Q: The target is a PemK-like protein from Eubacteriales: MITEGEIWLVNFPFEENPNQFLPRPVIVLNVDLPQILSTKVTKHDPRATDRYDTPIQYWKEANLKYPSTARVSKTVPLKLSNFIHFIGRANFNDLLKIQEMYTEFFFKHM

The starting design is a 71-residue minibinder: MSDEEKKKYTYFFFFKVPNPGGLRLLVVIRIPSSAPTDEEELKKEAEERLRKRLEARGATGEFHFFRVVVI

This is the structural model for those sequences.
């Protein structure tokens, strides 16, 4: 069972060509089957041009290999078939900050 | 450690908000509290805040409570 706060490697859709996928880590924000709302995780630093980029402070305990950023603006609904393997679980404080940031993103772009 | 520092609570209320795109979205309302408070009273405050934010954006204001977390 996939739950909020889990970090998984997934087949992540390419924005320009949604028939193409790349393996990417994501953090699960919301499970509303058959859809699993997930935020792209990247090893790049937060970008100054995207205020919703949220650093993952406790990346080591989440089993990430590098300091990582949750790219909240790249949050997409996924299906179970997109999920490849479990990586780890986000620290509770990191998950809350990301969920709060997504809440602000949602209201800004609704 | 002072009692004030030990007794500070933050309530996180989670709601599911229907979205015309079909996915119900999970939103979070943070309510800090300096003392133990009736969770149901704070939930009503969180619902009011969420309703106002949705209405300010022209939405229907429909939502469903999901869970609360206290830190």
């Amino acid at each position: 069972m996939i739950t909020e706060g889990e970090i998984w490697l997934v087949n992540f859709p390419f924005e320009e060509n949604p028939n193409q996928f790349l393996p990417r880590p994501v953090i699960v924000l919301n499970v509303d089957l058959p859809q699993i709302l997930s935020t792209k995780v990247t090893k790049h630093d937060p970008r100054a041009t995207d205020r919703y980029d949220t650093p993952i402070q406790y990346w080591k305990e989440a089993n990430l290999k590098y300091p990582s950023t949750a790219r909240v603006s790249k949050t997409v609904p996924l299906k179970l078939s997109n999920f490849i393997h479990f990586i780890g679980r986000a620290n509770f404080n990191d998950l809350l900050k990301i969920q709060e940031m997504y809440t602000e993103f949602f209201f800004k772009h609704m | 450690m002072s009692d004030e520092e030990k007794k500070k609570y933050t309530y996180f209320f989670f709601f599911k908000v229907p979205n015309p795109g079909g996915l119900r979205l999970l939103v979070v309302i943070r309510i800090p509290s300096s003392a133990p408070t009736d969770e149901e009273e704070l939930k009503k405050e969180a619902e009011e805040r969420l309703r106002k934010r949705l209405e300010a954006r022209g939405a229907t204001g429909e939502f469903h409570f999901f869970r609360v977390v206290v830190i």

Where do they meet?

A: The binder covers a helical face of the target running from Phe92 to Phe107, and reaches target Glu4, Asn30 and Asp32. Its three strands, a helix and a loop supply most contacts. All structures and binding effects here are computed, not measured. Residues are the binder's unless marked as the target's.

Q: Is this binder improved by A59M/I71V?

A: It appears not; predicted binding hardly changes. In a loop, Ala59 grazes target Met110, whereas Met59 rests on target Phe106, which Val27 stops touching. On the third strand, Val71 meets target Phe92 as isoleucine does. The starting design remains the current lead.

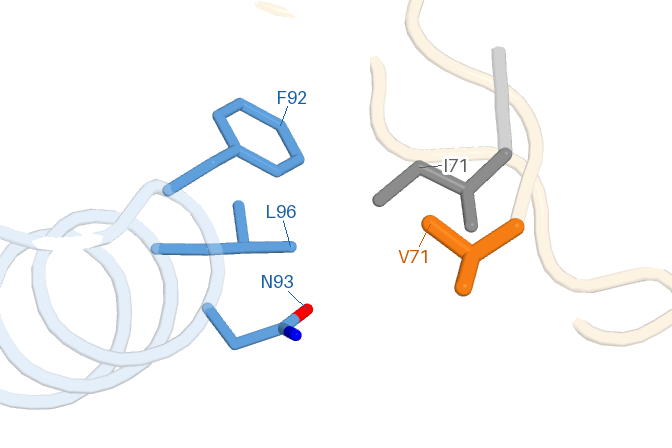
I71V near target Phe92 and Leu96, with the old side chain gray, the new one orange and target residues blue. These views use one predicted model apiece and draw its polar contacts as dashes; the discussion ignores those that don't recur across predictions.

Q: Suppose someone swaps in L26Q/A59L. Is that an upgrade?

A: Yes, a predicted upgrade, and this mutant becomes the current lead. Gln26, on the second strand, keeps leucine's contact with target Asn30 and may suit that polar neighbour better. Leu59 brushes target Phe106 instead of Met110, and Val27 gains target Phe107. Either edit could be responsible.

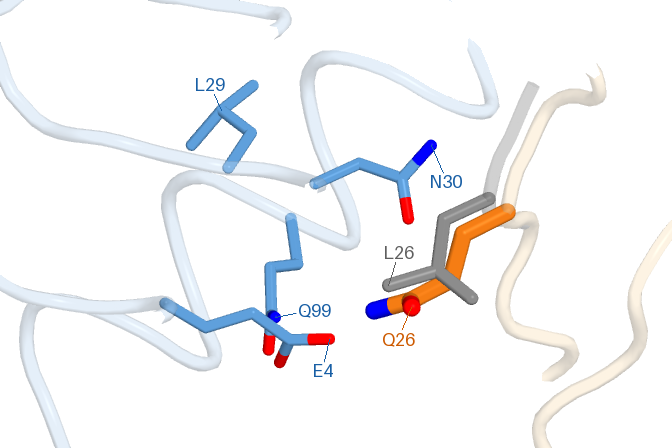
L26Q beside target Glu4, Asn30 and Gln99.

Q: In what direction, if any, does F12I/L23R move binding?

A: Sharply downward, as modelled. On the first strand, Ile12 still touches target Leu96, but without an aromatic ring. In the loop, Arg23 keeps target Gln35 and trades target Leu37 for Pro77. Poorer hydrophobic packing at either position could explain the drop.

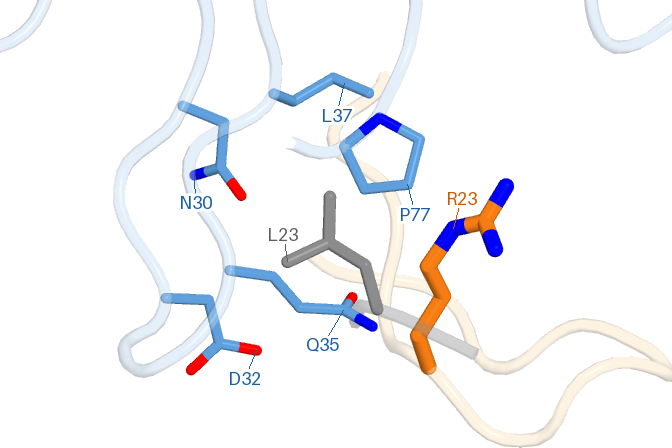
L23R with target Gln35, Leu37 and Pro77.

Q: What's the likely effect of F12Y/R57A?

A: No real change is expected. Tyr12 keeps a ring against target Leu96. On the helix, Ala57 retains target Met110 but gives up arginine's packing and hydrogen bond with target Phe107, suggesting those are dispensable.

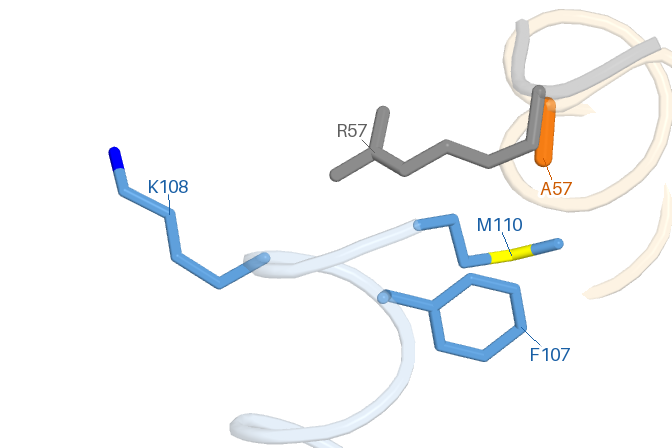
R57A near target Phe107 and Met110.

Q: Does F14N/V69R improve the binder?

A: It appears not; predicted binding is far worse. On the first strand, Phe14 lies against target Leu96 and Gln99, while Asn14 only hydrogen-bonds to the latter. Arg69 still meets target Phe92, but brings charge to a hydrophobic spot. A new hydrogen bond from Gln26 to target Glu4 apparently cannot compensate.

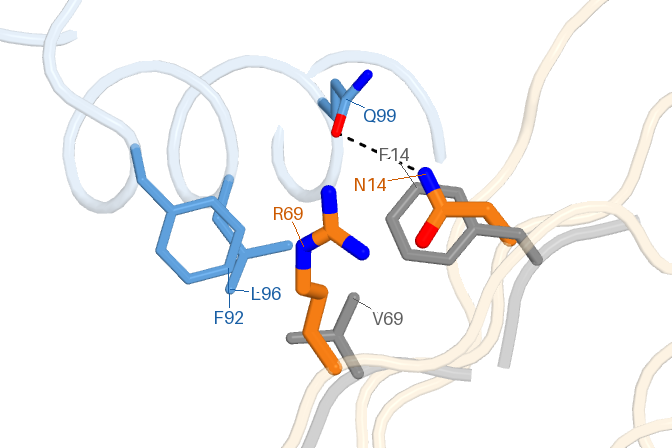
F14N/V69R with target Phe92, Leu96 and Gln99.

Q: Would swapping in L25V/E55K be an upgrade?

A: Yes, a computed upgrade, and both edits join the current lead. On the second strand, the smaller Val25 keeps target Phe106 and lets go of target Tyr102, while Val17 also reaches target Phe106. Helix position 55 has no lasting target contact before or after. The contacts don't clearly explain the gain.

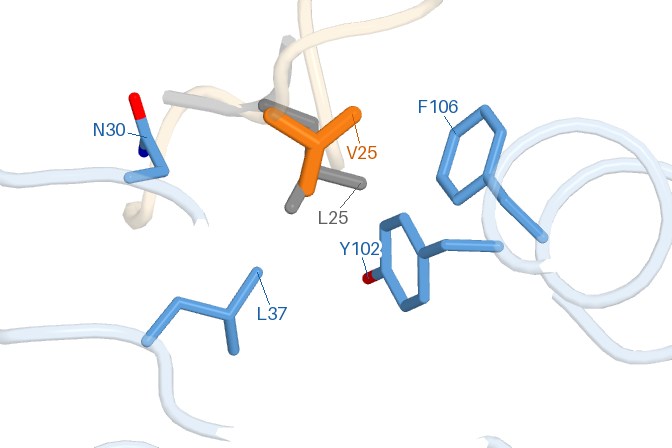
L25V beside target Tyr102 and Phe106.

Q: Which way, if any, does F12G/R53K move binding?

A: Far downward, by prediction. Gly12 loses the ring's contacts with target Leu96 and Glu100, and glycine may also loosen the strand. On the helix, Lys53 stays against target Phe107 but lacks arginine's salt bridge to target Glu104, despite having the same charge.

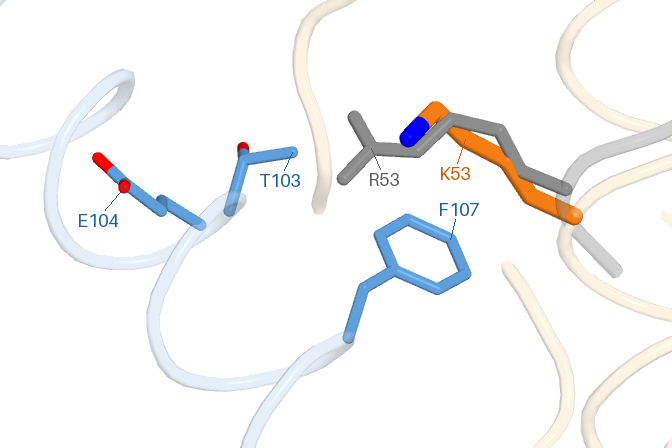
R53K near target Glu104 and Phe107.

Q: What is R57K/L59I likely to do?

A: Likely little to modelled binding. Lys57 preserves the packing and hydrogen bond with target Phe107 but leaves target Met110. Ile59 keeps target Phe106 and, along with Pro20, picks up that methionine, so contacts seem mostly redistributed. The current lead stays.

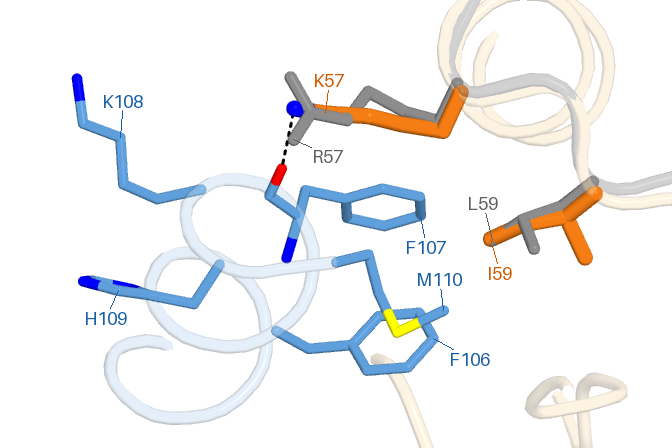
R57K/L59I with target Phe106, Phe107 and Met110.

Q: Is the binder improved by K16Y/V28N?

A: It appears not; computed binding worsens. Tyr16, like lysine, only skims target Asn30. On the second strand, Asn28 keeps valine's contact with target Glu100 and backbone bond to target Thr103, but replaces packing against target Gln99 with a hydrogen bond to its backbone. Arg24 also loses its backbone bond to target Asn30, which may contribute.

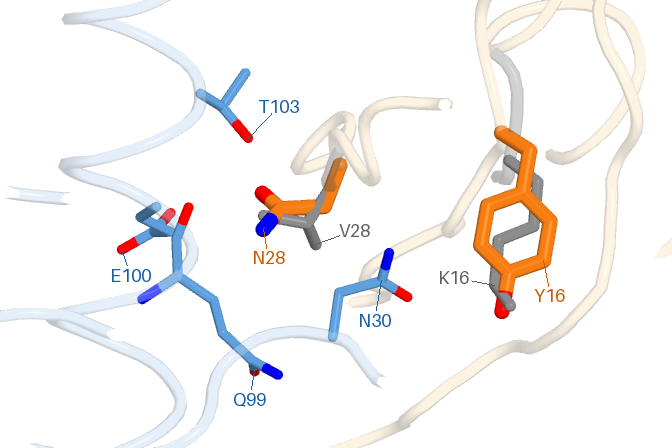
K16Y/V28N among target Asn30, Gln99, Glu100 and Thr103.

Q: Suppose N19R/L54R goes in. An upgrade?

A: No, a large predicted downgrade. In the loop, Arg19 meets target Phe106 more fully than asparagine does, and on the helix Arg54 still touches target Phe107. Both put charge against aromatic surface, perhaps at a cost in shedding water. Arg24's backbone bond to target Asn30 disappears again.

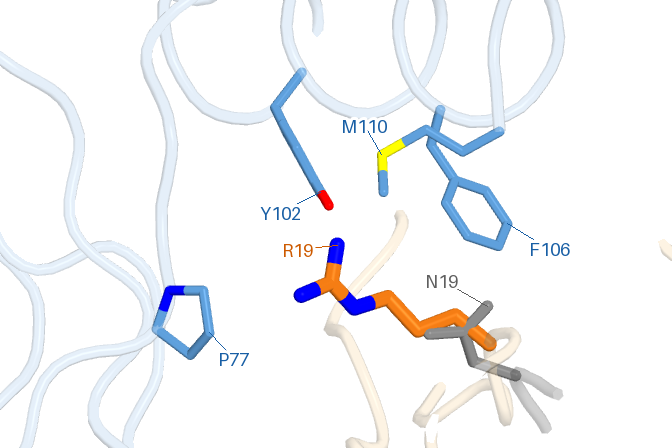
N19R near target Tyr102, Phe106 and Met110.

Q: Where, if anywhere, does R53K/R67E take binding?

A: Steeply downward in the prediction, with no reliable placement of the binder, so the new contacts are unknown. In the current lead, Arg53 pairs with target Glu104, and Arg67, on the third strand, with target Glu4. Glu67 would plausibly turn that attraction into repulsion.

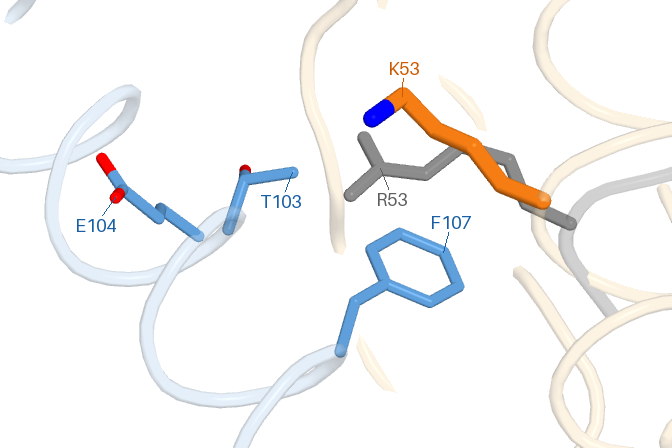
R53K with target Thr103, Glu104 and Phe107.

Q: What's the likely effect of R30Y/L54M?

A: A large loss is expected. On the second strand, Arg30 forms a salt bridge with target Glu100, which Tyr30 scarcely reaches. Met54 keeps leucine's contact with target Phe107, and Arg24 loses its backbone bond to target Asn30. The missing charge pair is a plausible cause.

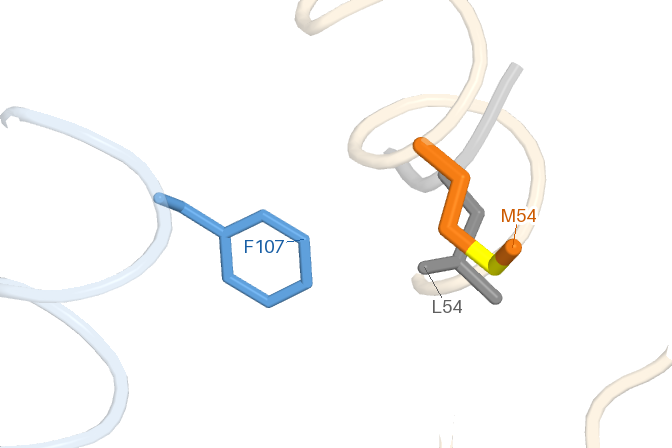
L54M beside target Phe107.

Q: Does V28S/R53H make a better binder?

A: It appears not; predicted binding falls steeply, and the complex is too uncertain to read contacts from. Serine offers less surface than Val28 for target Gln99 and Glu100. Histidine, shorter and mostly neutral, is unlikely to replace Arg53's salt bridge to target Glu104.

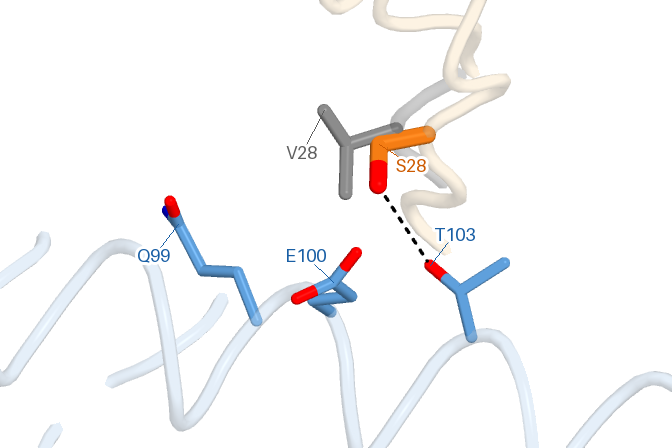
V28S near target Gln99, Glu100 and Thr103.

Q: Would F14K/Q26K be an upgrade?

A: No, a modelled downgrade. Both lysines form salt bridges with target Glu4, Lys14 hydrogen-bonds to target Gln99, and Lys26 keeps target Asn30. Yet Phe14's packing against target Leu96 is gone. Added charge pairs may not repay lost hydrophobic contact, especially when they share one partner.

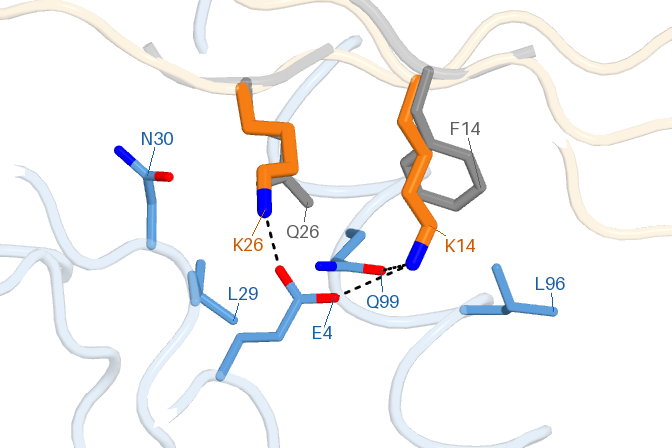
F14K/Q26K with target Glu4, Asn30, Leu96 and Gln99.

Q: In what direction, if any, does R24P/L54M move binding?

A: Upward, as computed, making this mutant the current lead. Pro24 gives up arginine's backbone bonds to target Asn30 and Asp32 and its salt bridge to the latter, but Lys16 now pairs with that aspartate. Met54 stays on target Phe107, and Arg30 replaces Phe12 in packing against target Glu100. Proline may stiffen the loop usefully, though neither edit is isolated.

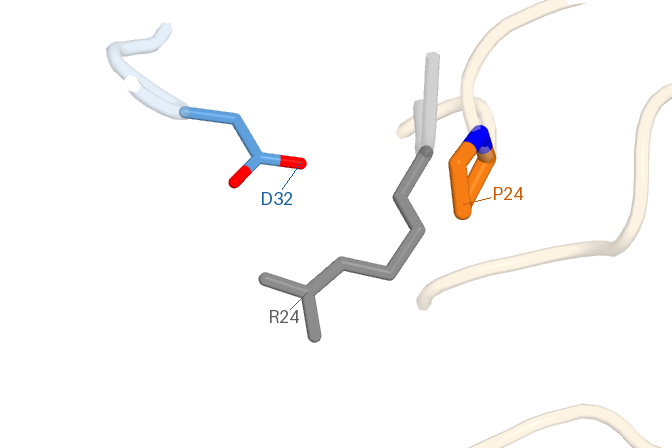
R24P beside target Asp32.

Q: What's likely to come of F12I/R67M?

A: A large loss in predicted binding. Ile12 retains target Leu96, while Met67 loses the salt bridge to target Glu4 and finds no stable partner. New contacts from Val25 to target Tyr102 and Val28 to target Glu100 seem unable to offset the missing ring and charge.

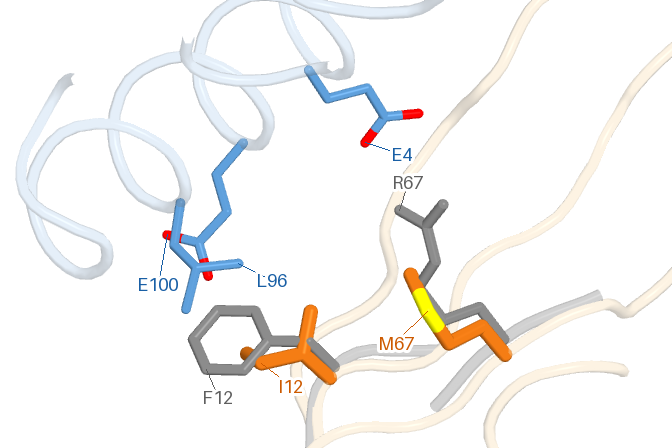
F12I/R67M with target Glu4, Leu96 and Glu100.

Q: Is the binder improved by K16R/R57A?

A: It appears not; modelled binding holds level. Arg16 fails to keep lysine's salt bridge to target Asp32, and Ala57 touches target Met110 instead of Phe107. Neither lost interaction looks essential.

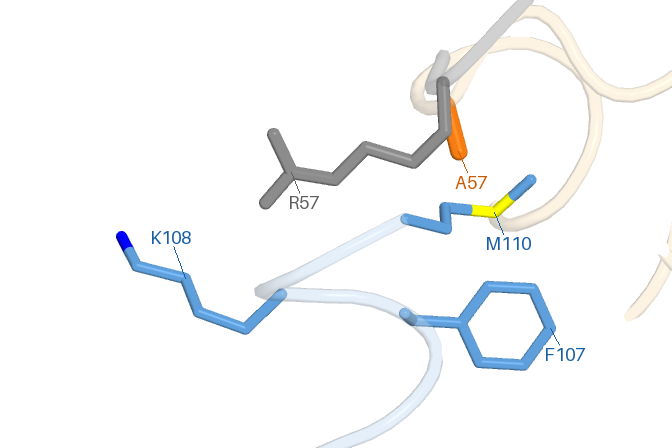
R57A alongside target Phe107, Lys108 and Met110.

Q: Suppose someone swaps in V17I/R57A. An upgrade?

A: No, the prediction is more of a wash. On the first strand, Val17 only brushes target Phe106, whereas Ile17 lies against both it and target Phe107, and Asn19 joins in at target Phe106. However, Val27 loses both rings, Leu59 loses target Phe106, and Ala57 again trades target Phe107 for Met110. Gains and losses may cancel.

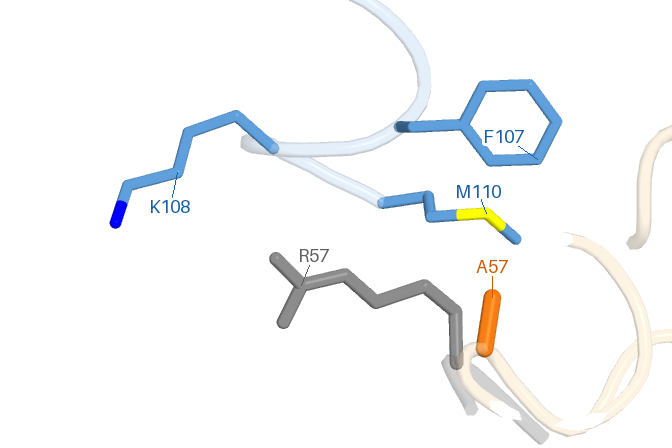
R57A shown with target Phe107 and Met110.

Q: Which way, if any, does K16G/Q26Y shift binding?

A: Far downward, as modelled. Tyr26 keeps target Asn30 and adds packing and a hydrogen bond with target Asp32, but Gly16 loses its salt bridge there. Despite some new contacts elsewhere, Phe14 leaves target Leu96. Since the Arg16 mutant tolerates losing that bridge, a loosened strand or tyrosine's bulk seems the likelier cause.

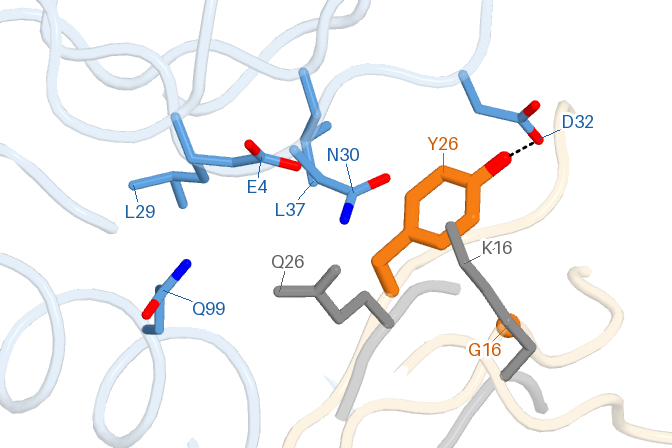
K16G/Q26Y near target Asn30 and Asp32.

Q: Which design comes out best overall?

A: The one carrying R24P/L25V/L26Q/L54M/E55K/A59L, which is predicted to bind far better than the start and has a confidently modelled interface: MSDEEKKKYTYFFFFKVPNPGGLPVQVVIRIPSSAPTDEEELKKEAEERLRKRMKARGLTGEFHFFRVVVI

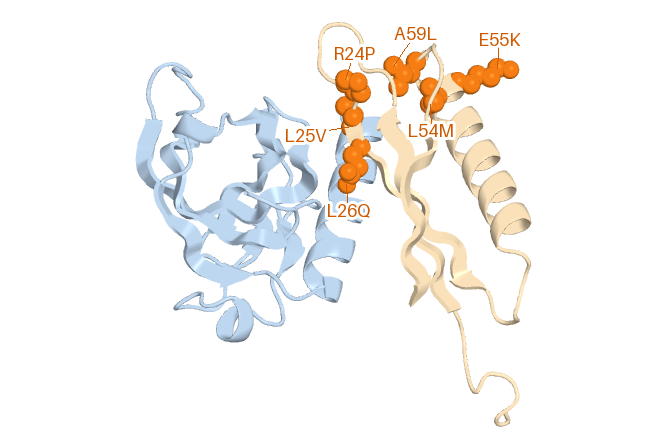
The whole final complex, with the target pale blue, the binder pale orange and side chains that differ from the start as orange spheres.

Q: What does this target want from a binder?

A: The predictions favor hydrophobic cover along its helix, though paired edits make each position's role an inference. That means aromatic rings at binder positions 12 and 14 over target Leu96, and aliphatic residues at 69 and 71 on target Phe92. Nonpolar side chains at 25, 27, 50, 54 and 59 surround target Phe106 and Phe107, while Val28 adds packing and a backbone bond to target Thr103.

Around that core, they favor arginines facing acids: Arg30 with target Glu100, Arg53 with target Glu104 and Arg67 with target Glu4. Glutamine fits at 26, proline fits at 24, and position 57 is forgiving. They argue against removing those three arginines, putting glycine in the first strand, or placing polar or charged side chains at 14, 28, 54 or 69, even where new hydrogen bonds or salt bridges appear.